The target was the tRNA threonylcarbamoyladenosine biosynthesis protein TsaE from Chloroflexota.

Target sequence: MTILNADAVEVISHSPEQTERFGVRMGQLLRSGDLLCLSGELGAGKTVFAAGVARGWGALENATSPTYILAHEYHRADGAQLHHLDCYRLRGPQDAESVGLTERYEAGVALMIEWPENVRPWLPEDGVWAALRPIDEDKRSLRLHAGGVRGAQLLADYRELMRA

Starting minibinder sequence: MIKYSDLTDDERFELIKLILKKNPDPDFVIDYGNLENKDEEPEKVKIGDDYFYVVPVNQIDKFLDSLGLDYDELIKEVLK

Predicted starting complex, target first:
Amino acid sequence: MTILNADAVEVISHSPEQTERFGVRMGQLLRSGDLLCLSGELGAGKTVFAAGVARGWGALENATSPTYILAHEYHRADGAQLHHLDCYRLRGPQDAESVGLTERYEAGVALMIEWPENVRPWLPEDGVWAALRPIDEDKRSLRLHAGGVRGAQLLADYRELMRA
Amino acid sequence: MIKYSDLTDDERFELIKLILKKNPDPDFVIDYGNLENKDEEPEKVKIGDDYFYVVPVNQIDKFLDSLGLDYDELIKEVLK
Repeated sequence: MTILNADAVEVISHSPEQTERFGVRMGQLLRSGDLLCLSGELGAGKTVFAAGVARGWGALENATSPTYILAHEYHRADGAQLHHLDCYRLRGPQDAESVGLTERYEAGVALMIEWPENVRPWLPEDGVWAALRPIDEDKRSLRLHAGGVRGAQLLADYRELMRA
Repeated sequence: MIKYSDLTDDERFELIKLILKKNPDPDFVIDYGNLENKDEEPEKVKIGDDYFYVVPVNQIDKFLDSLGLDYDELIKEVLK
């Protein structure tokens, strides 16, 4: 079967519950070594989407805030790890080193990064990039695009899973 | 007329907001997938407990027509 290469998918979410469910579907597809980047202004729904991702991925930990934790390290029953980093306060390469970004990537964990623009030079091209924008109090626009071969496959699988 | 895929990110966002202002009900996904099948049409699918229109990016004008909206008129408003 020929797999279609997709540059982007745009999703309109009408509620936080839908935003979380779109996250759950992405989480079901993440593998060790994958990169998922979440951009958008404060209140755009990144944390709601990220909570869905952790749940769909199978995190044993509850996906609950506190809002001031820079990194959450989730574990799955098979030993895989998903690391969720909030890079809002990072300002350059020294800060990227202090949170161990290279070490996490080289360890082969799945990475989910909020505010990826603050650490962009340290990120590979290969991954999925989601830009979230608020339409109103409840509705969100999610535009996802892929870089690299694995990112393109992940996004193609995401499109197919949404049709299931 | 300007294709949806040639709009900037901000222009696409403004268009989406305008569509939802005029018709707030549809759940939809815009799919930029491989466009080799030019006969692919918007279809309604179930995602979880919700129904969404999956709209190929080259069929957005047809989808808008089904909502009673004219793509070219909306684009003119966005670009003015």

All structures and binding outcomes described here were predicted by computation, and none was measured.

## Variant 1: Y32M

With Y32M, the predicted hold of the binder on the target was essentially unchanged. In a binder loop, Tyr32 had formed a backbone hydrogen bond with target Ala8, packed against Ala8 and Glu10, and hydrogen-bonded to Glu10. Methionine kept only the Ala8 interactions, suggesting that those with Glu10 were dispensable. The starting design remained the baseline.

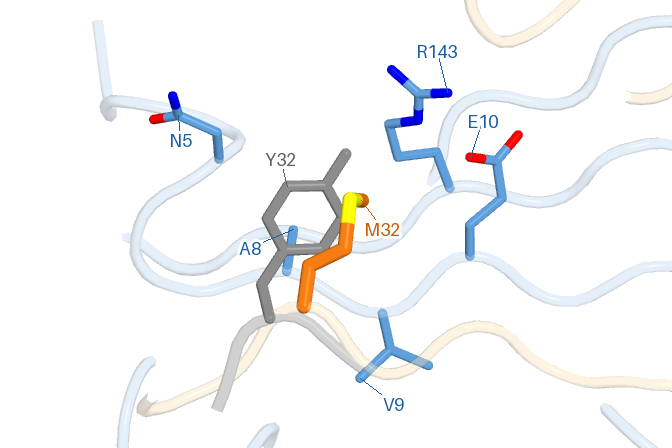
Y32M near target Ala8 and Glu10, with the old side chain in gray, the new one in orange and target residues in blue. In every panel, a dashed line is a polar contact in that particular model; the discussion ignores those that don't recur across predictions.

## Variant 2: F52W

In the modelled complex, F52W was an affinity-neutral change. Phe52, on the binder's third strand, had rested against target Phe22, and the larger tryptophan also reached Ile12 and Gln18. Binder Asp27 and Asp50, however, stopped packing against target His14 and Gln18, respectively, which may have offset the gain. The mutation was not retained.

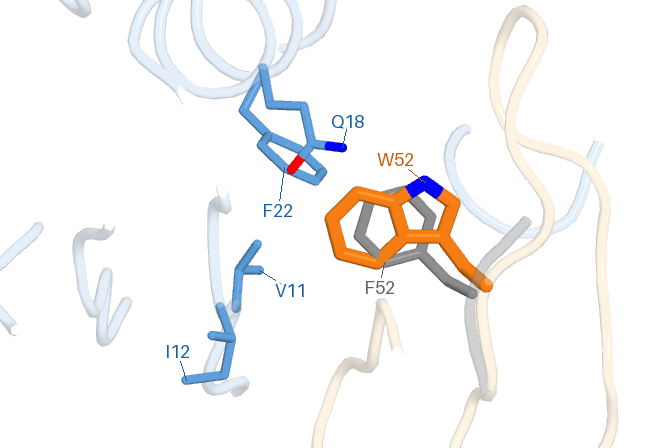
F52W beside target Val11, Ile12, Gln18 and Phe22.

## Variant 3: V54I

V54I appeared to help predicted binding. Val54, on the binder's third strand, had only grazed target Arg163, whereas the longer isoleucine packed against it. The added packing seemed to outweigh the loss of binder Asp9's salt bridge to target Arg143 and of binder Asp27's packing against target His14. This variant became the baseline.

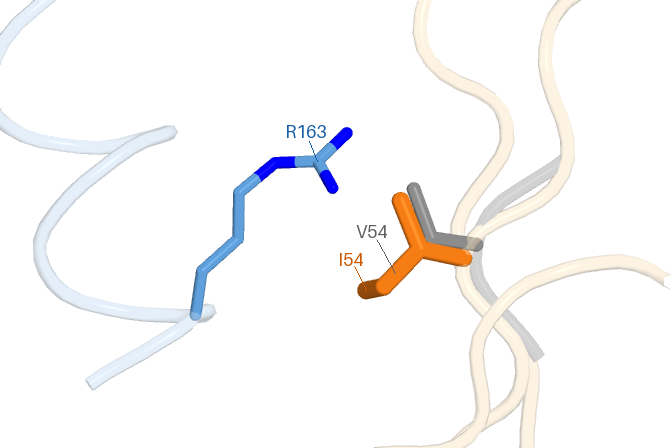
V54I beside target Arg163.

## Variant 4: G48D

Following G48D, the target was predicted to be bound about as well as by the baseline. Gly48, in a binder loop, had scarcely reached target Arg21 and Arg25; aspartate formed salt bridges with both and packed against Arg21. Among other gains and losses, binder Asp50 and Phe52 ceased packing against target Gln18, possibly cancelling the benefit of complementary charge. The baseline was kept.

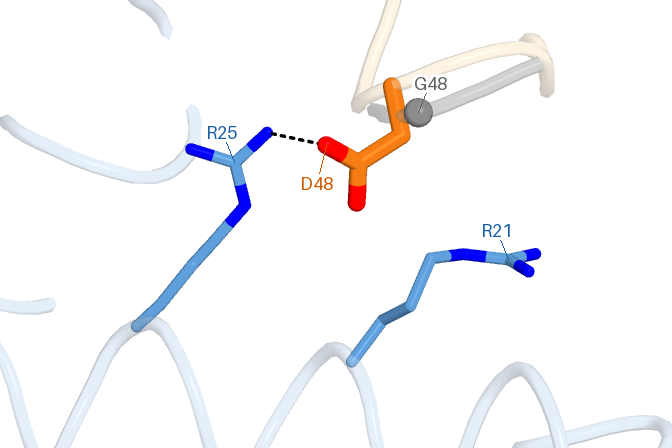
G48D with target Arg21 and Arg25.

## Variant 5: Y32F

With Y32F, the binder's computed grip stayed much the same. Lacking the hydroxyl, phenylalanine lost the hydrogen bond to target Glu10, but preserved this loop residue's packing and its backbone bond to target Ala8. As with methionine, the result implied that the hydroxyl contributed little. Tyrosine stayed in the baseline.

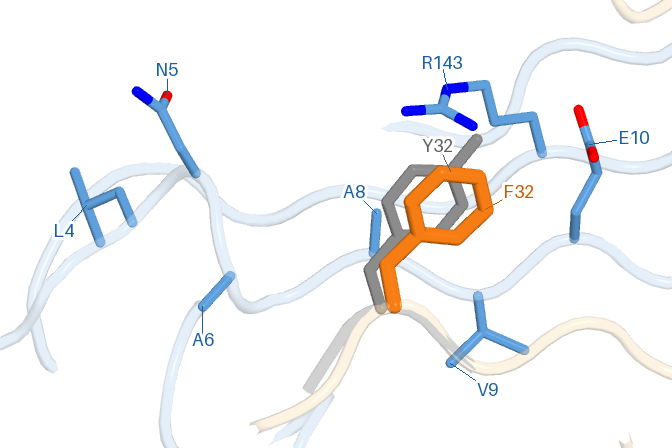
Y32F among target residues including Ala8, Val9 and Glu10.

## Variant 6: Y4F+V29I+L35P+G48D

Y4F+V29I+L35P+G48D was predicted to be an affinity-enhancing change. On the binder's first strand, Val29 had contacted target Val11 and Met162, and isoleucine extended this hydrophobic cluster to Phe22. Binder Asp48 again paired with target Arg21 and Arg25. In the binder's other altered loops, Phe4 gave up the tyrosine's hydrogen bond to target Glu10, and position 35 made no persistent contact before or after.

Since G48D alone had been neutral, fuller packing by binder Ile29 was a plausible explanation, but no variant isolated it. All four mutations passed into the new baseline.

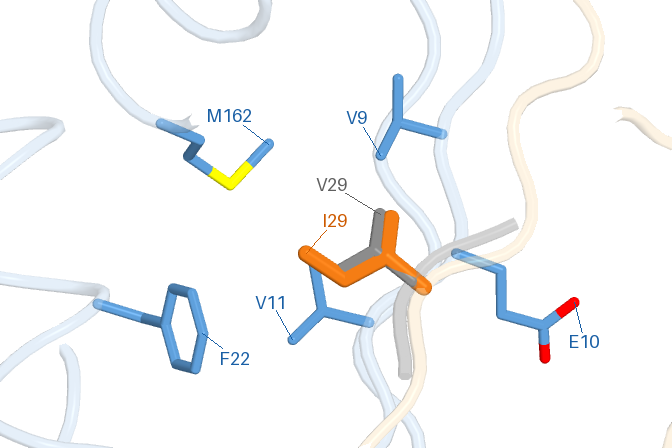
V29I with nearby target residues, including Val11, Phe22 and Met162.

## Variant 7: F13W+P26Q+I30N+Y32I

F13W+P26Q+I30N+Y32I appeared to hurt predicted binding severely. In the baseline, Phe13 on the binder's first helix had lain against target Arg133, Ile135 and Ser141. Binder Pro26, Ile30 and Tyr32, in and around the first strand, had used their backbones to hydrogen-bond with target His14, Glu10 and Ala8, respectively. The variant could not be placed reliably on the target, so its contacts were unknown. Disturbing helix and strand together may have been responsible, and the set was discarded.

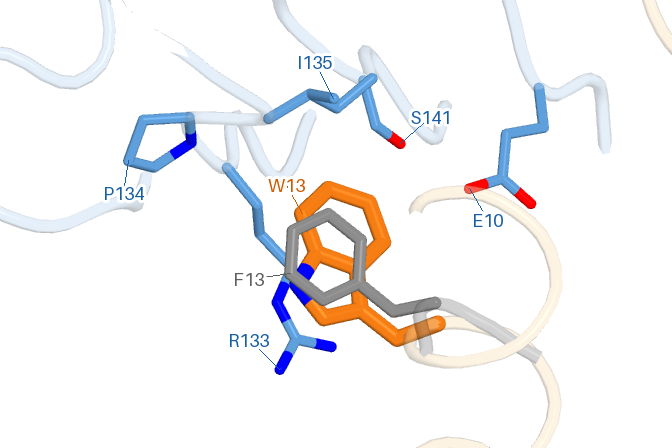
F13W, with the variant superimposed on the earlier design's pose, near target Arg133, Ile135 and Ser141.

## Variant 8: K17W+P26L+F28V+D31Q

Following K17W+P26L+F28V+D31Q, the target was expected to be bound far more weakly than by the baseline. On the binder's first strand, Val28 lost the packing and backbone pairing that phenylalanine had made with target Ile12. Neutral Gln31 touched target Arg159 but could not reproduce the aspartate's salt bridges to Arg159 and Arg163.

Binder Leu26 lost the loop's backbone bond to target His14, while helical Trp17 exchanged the lysine's contact with target Ile135 for contacts with Arg133 and the Pro134 backbone. The binder shifted as a whole, perhaps because its strand was less well anchored. No mutation could be blamed individually, and none was kept.

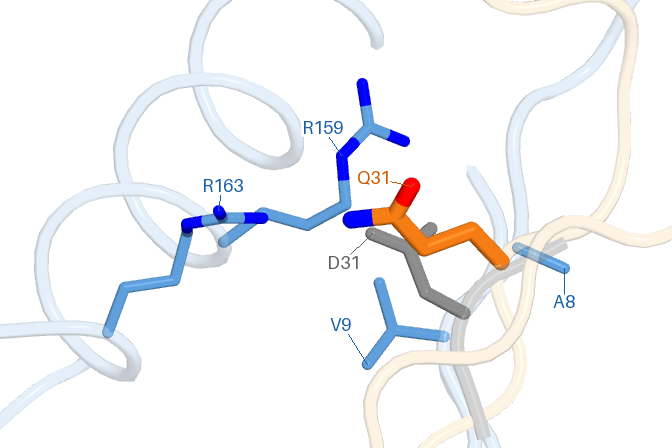
D31Q near target Ala8, Val9, Arg159 and Arg163.

## Variant 9: S5F+I29H+I54Q+V57I

With S5F+I29H+I54Q+V57I, the modelled hold loosened greatly. Binder His29 retained contact with target Val11 but lost Phe22 and Met162, and neighbouring binder Phe28 lost its backbone bond to target Ile12. Binder Gln54 still lay against target Arg163. In the binder's loops, Phe5 now packed against target Leu4, which Ile57 merely brushed. A polar histidine probably suited the hydrophobic cluster poorly, although its effect was not tested separately. The baseline stood.

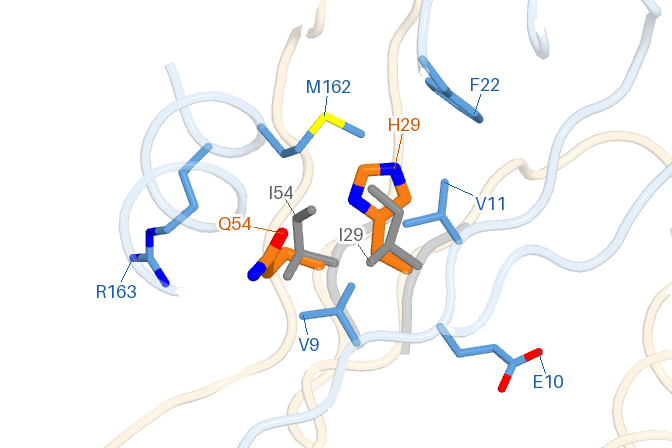
I29H and I54Q with target residues including Val11, Phe22, Met162 and Arg163.

## Variant 10: K44P

K44P was computed to be an affinity-reducing change. Neither residue at this position on the binder's second strand engaged the target consistently, and binder Gly33 even gained a backbone bond to target Ala6, so the contacts did not explain the decline. Proline, which restricts the backbone and lacks an amide hydrogen, may have disturbed the strand. It was not adopted.

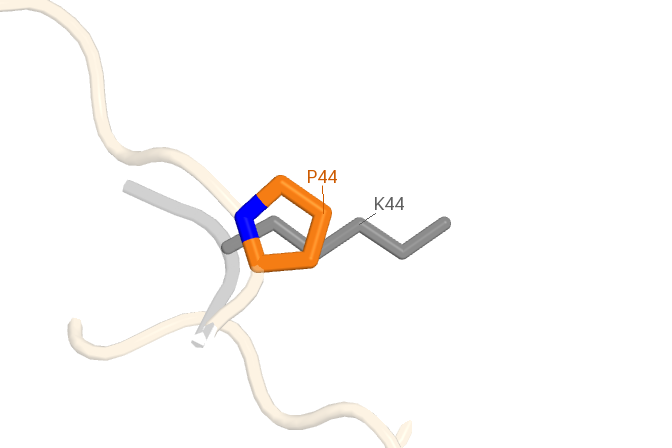
K44P, with no target residue near enough to be drawn.

## Variant 11: G33S

G33S seemed neutral for predicted binding. Gly33, in a binder loop, had lightly touched target Ala6, Ala8 and Arg159. Serine remained at the margin of the latter two without adding a hydrogen bond, and binder Ile16 lost its packing against target Glu10. Glycine was retained.

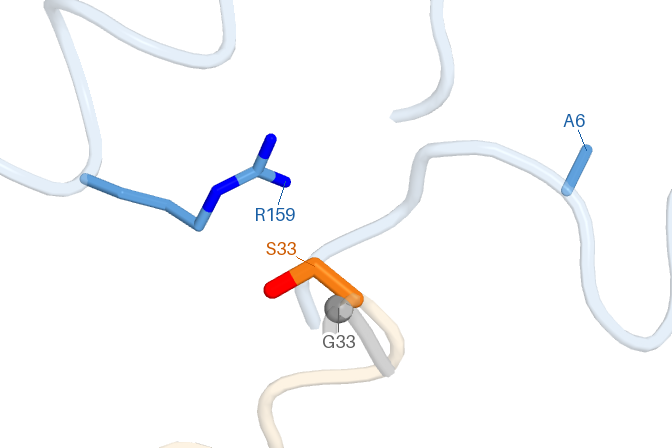
G33S near target Ala6 and Arg159.

## Variant 12: I47Y

Following I47Y, the target was predicted to be bound less well than by the baseline. Ile47, on the binder's second strand, had fitted against target Phe22, Arg25 and Met162. Tyrosine kept Arg25, reached Leu161 and made hydrogen bonds to Arg25 and Gln28, but left Phe22 and Met162. Binder Ile29 also lost target Phe22, and binder Asp48 lost target Arg21. The bulky ring apparently disrupted more than its new bonds repaid, and it was rejected.

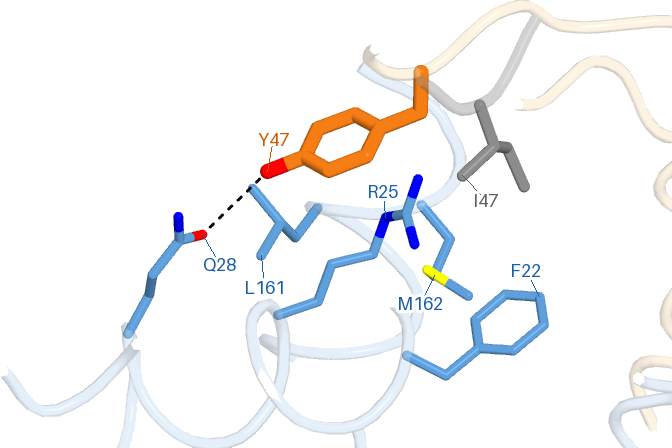
I47Y among target Phe22, Arg25, Gln28, Leu161 and Met162.

## Variant 13: D6E

With D6E, the expected strength of binding hardly changed. Asp6, in a binder loop, had only skimmed target Thr2, and glutamate made no lasting contact. This was consistent with a peripheral position tolerating a longer side chain of the same charge. The baseline was unaltered.

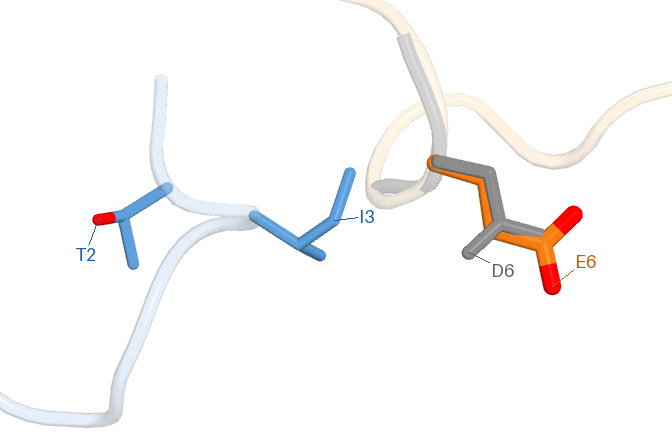
D6E near target Thr2 and Ile3.

## Variant 14: D50L

In the modelled complex, D50L was a strongly affinity-reducing change. Asp50, on the binder's third strand, had hydrogen-bonded to target Gln18 and formed a salt bridge with Arg21. Leucine could do neither and simply rested against Gln18, while binder Ile47 lost contact with target Phe22. Nonpolar bulk thus seemed a poor substitute for a carboxylate facing these polar residues. Aspartate was kept.

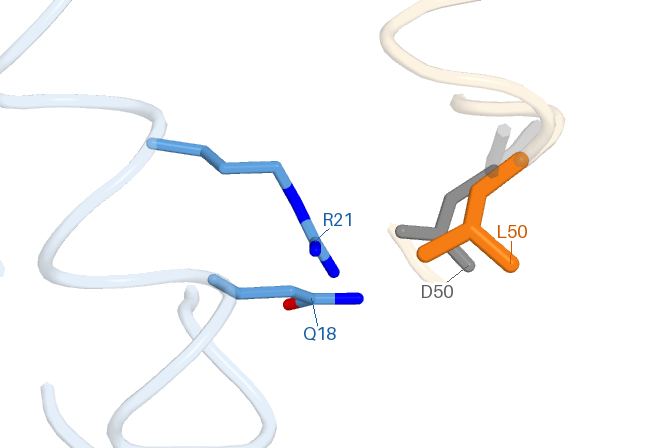
D50L beside target Gln18 and Arg21.

## Variant 15: F52W

F52W, introduced on the current baseline, appeared to help predicted binding. Where binder Phe52 had packed only against target Phe22, the broader indole spanned Val11, Ile12, Gln18 and Phe22. The improvement came despite the loss of binder Asp50's salt bridge to target Arg21 and binder Ile16's contact with target Glu10.

The same mutation had been neutral in the starting design, where it did not pack against target Val11. The intervening mutations may have let the ring settle more fully into the hydrophobic cluster. This variant became the baseline.

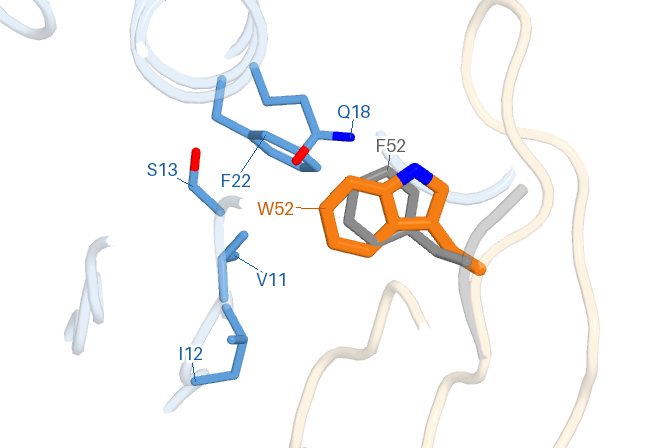
F52W with target Val11, Ile12, Ser13, Gln18 and Phe22.

## Variant 16: N23Y

Following N23Y, the target was computed to be bound more weakly than by the baseline. Neither asparagine nor tyrosine in this binder loop made a stable contact with the target, leaving the result unexplained by the interface. The mutation was dropped.

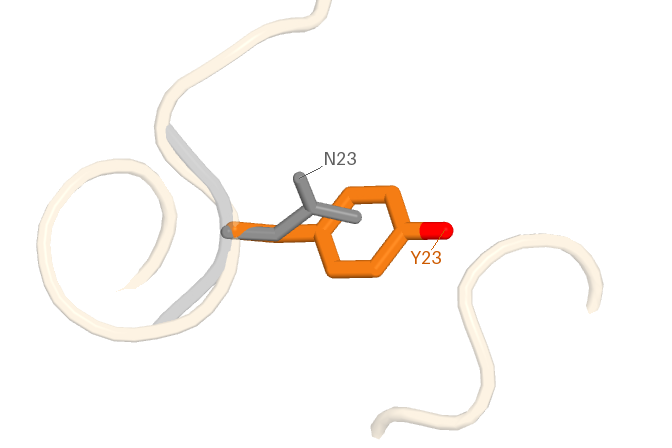
N23Y, with no target residue within drawing range.

## Variant 17: L15F

With L15F, the predicted hold remained about the same. Position 15 on the binder's first helix had no sustained target contact as either leucine or phenylalanine, so the larger ring presumably had little to add. Leucine was retained.

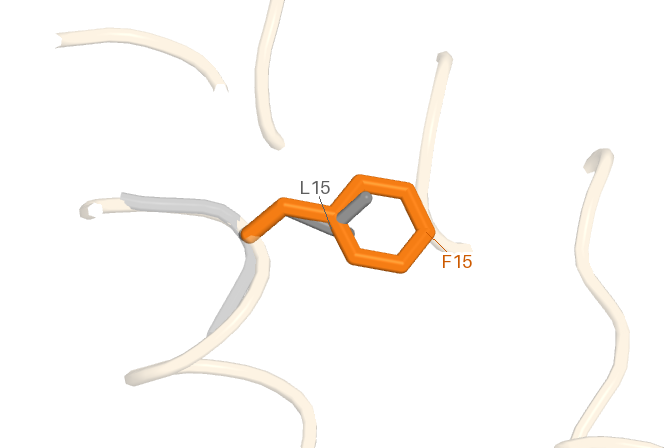
L15F, with no target residue close enough to show.

## The final design

Variant 15 was the best design overall, carrying Y4F+V29I+L35P+G48D+F52W+V54I. It was predicted to bind far better than the starting design, and its interface was modelled with confidence.

Final sequence: MIKFSDLTDDERFELIKLILKKNPDPDFIIDYGNPENKDEEPEKVKIDDDYWYIVPVNQIDKFLDSLGLDYDELIKEVLK

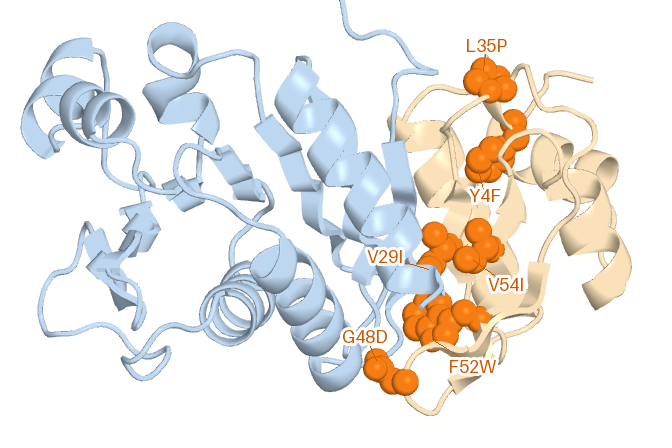
The final complex, with the target in pale blue, the binder in pale orange and side chains that differ from the start as orange spheres.

## What the predictions favored

The predictions favored a binder that paired its backbone with the target's strand, through binder Phe28, Ile30 and Tyr32 opposite target Ile12, Glu10 and Ala8. The side chain at binder position 32 was permissive, accepting methionine or phenylalanine. Alongside, the binder's helix placed Phe13, Lys17 and Leu20 against target Ile135, and Ile16 against target Ile12, although these contacts were never tested singly.

Around target Val11, Phe22 and Met162, the preferred binder residues were nonpolar: branched Ile29 and Ile47, and a large aromatic Trp52, whose benefit depended on the surrounding sequence. Isoleucine was also favored over valine at binder position 54, though its packing against target Arg163 did not persist in the final model.

Acidic binder residues complemented the surrounding arginines, with Asp10, Asp31 and Glu43 facing target Arg133, Arg159 and Arg163, respectively. Binder Asp48 bridged target Arg21 and Arg25, but brought no predicted gain alone. Binder Asp27 and Asp50 hydrogen-bonded to target Gln18, and aspartate was strongly preferred to leucine at position 50, even though its salt bridge appeared expendable.

On the binder, the predictions argued against that leucine, tyrosine at position 47 or 23, and proline at position 44. They also strongly disfavored the combined mutations that put polar residues at position 29 or 30, or that removed both the aromatic ring at 28 and the charge at 31.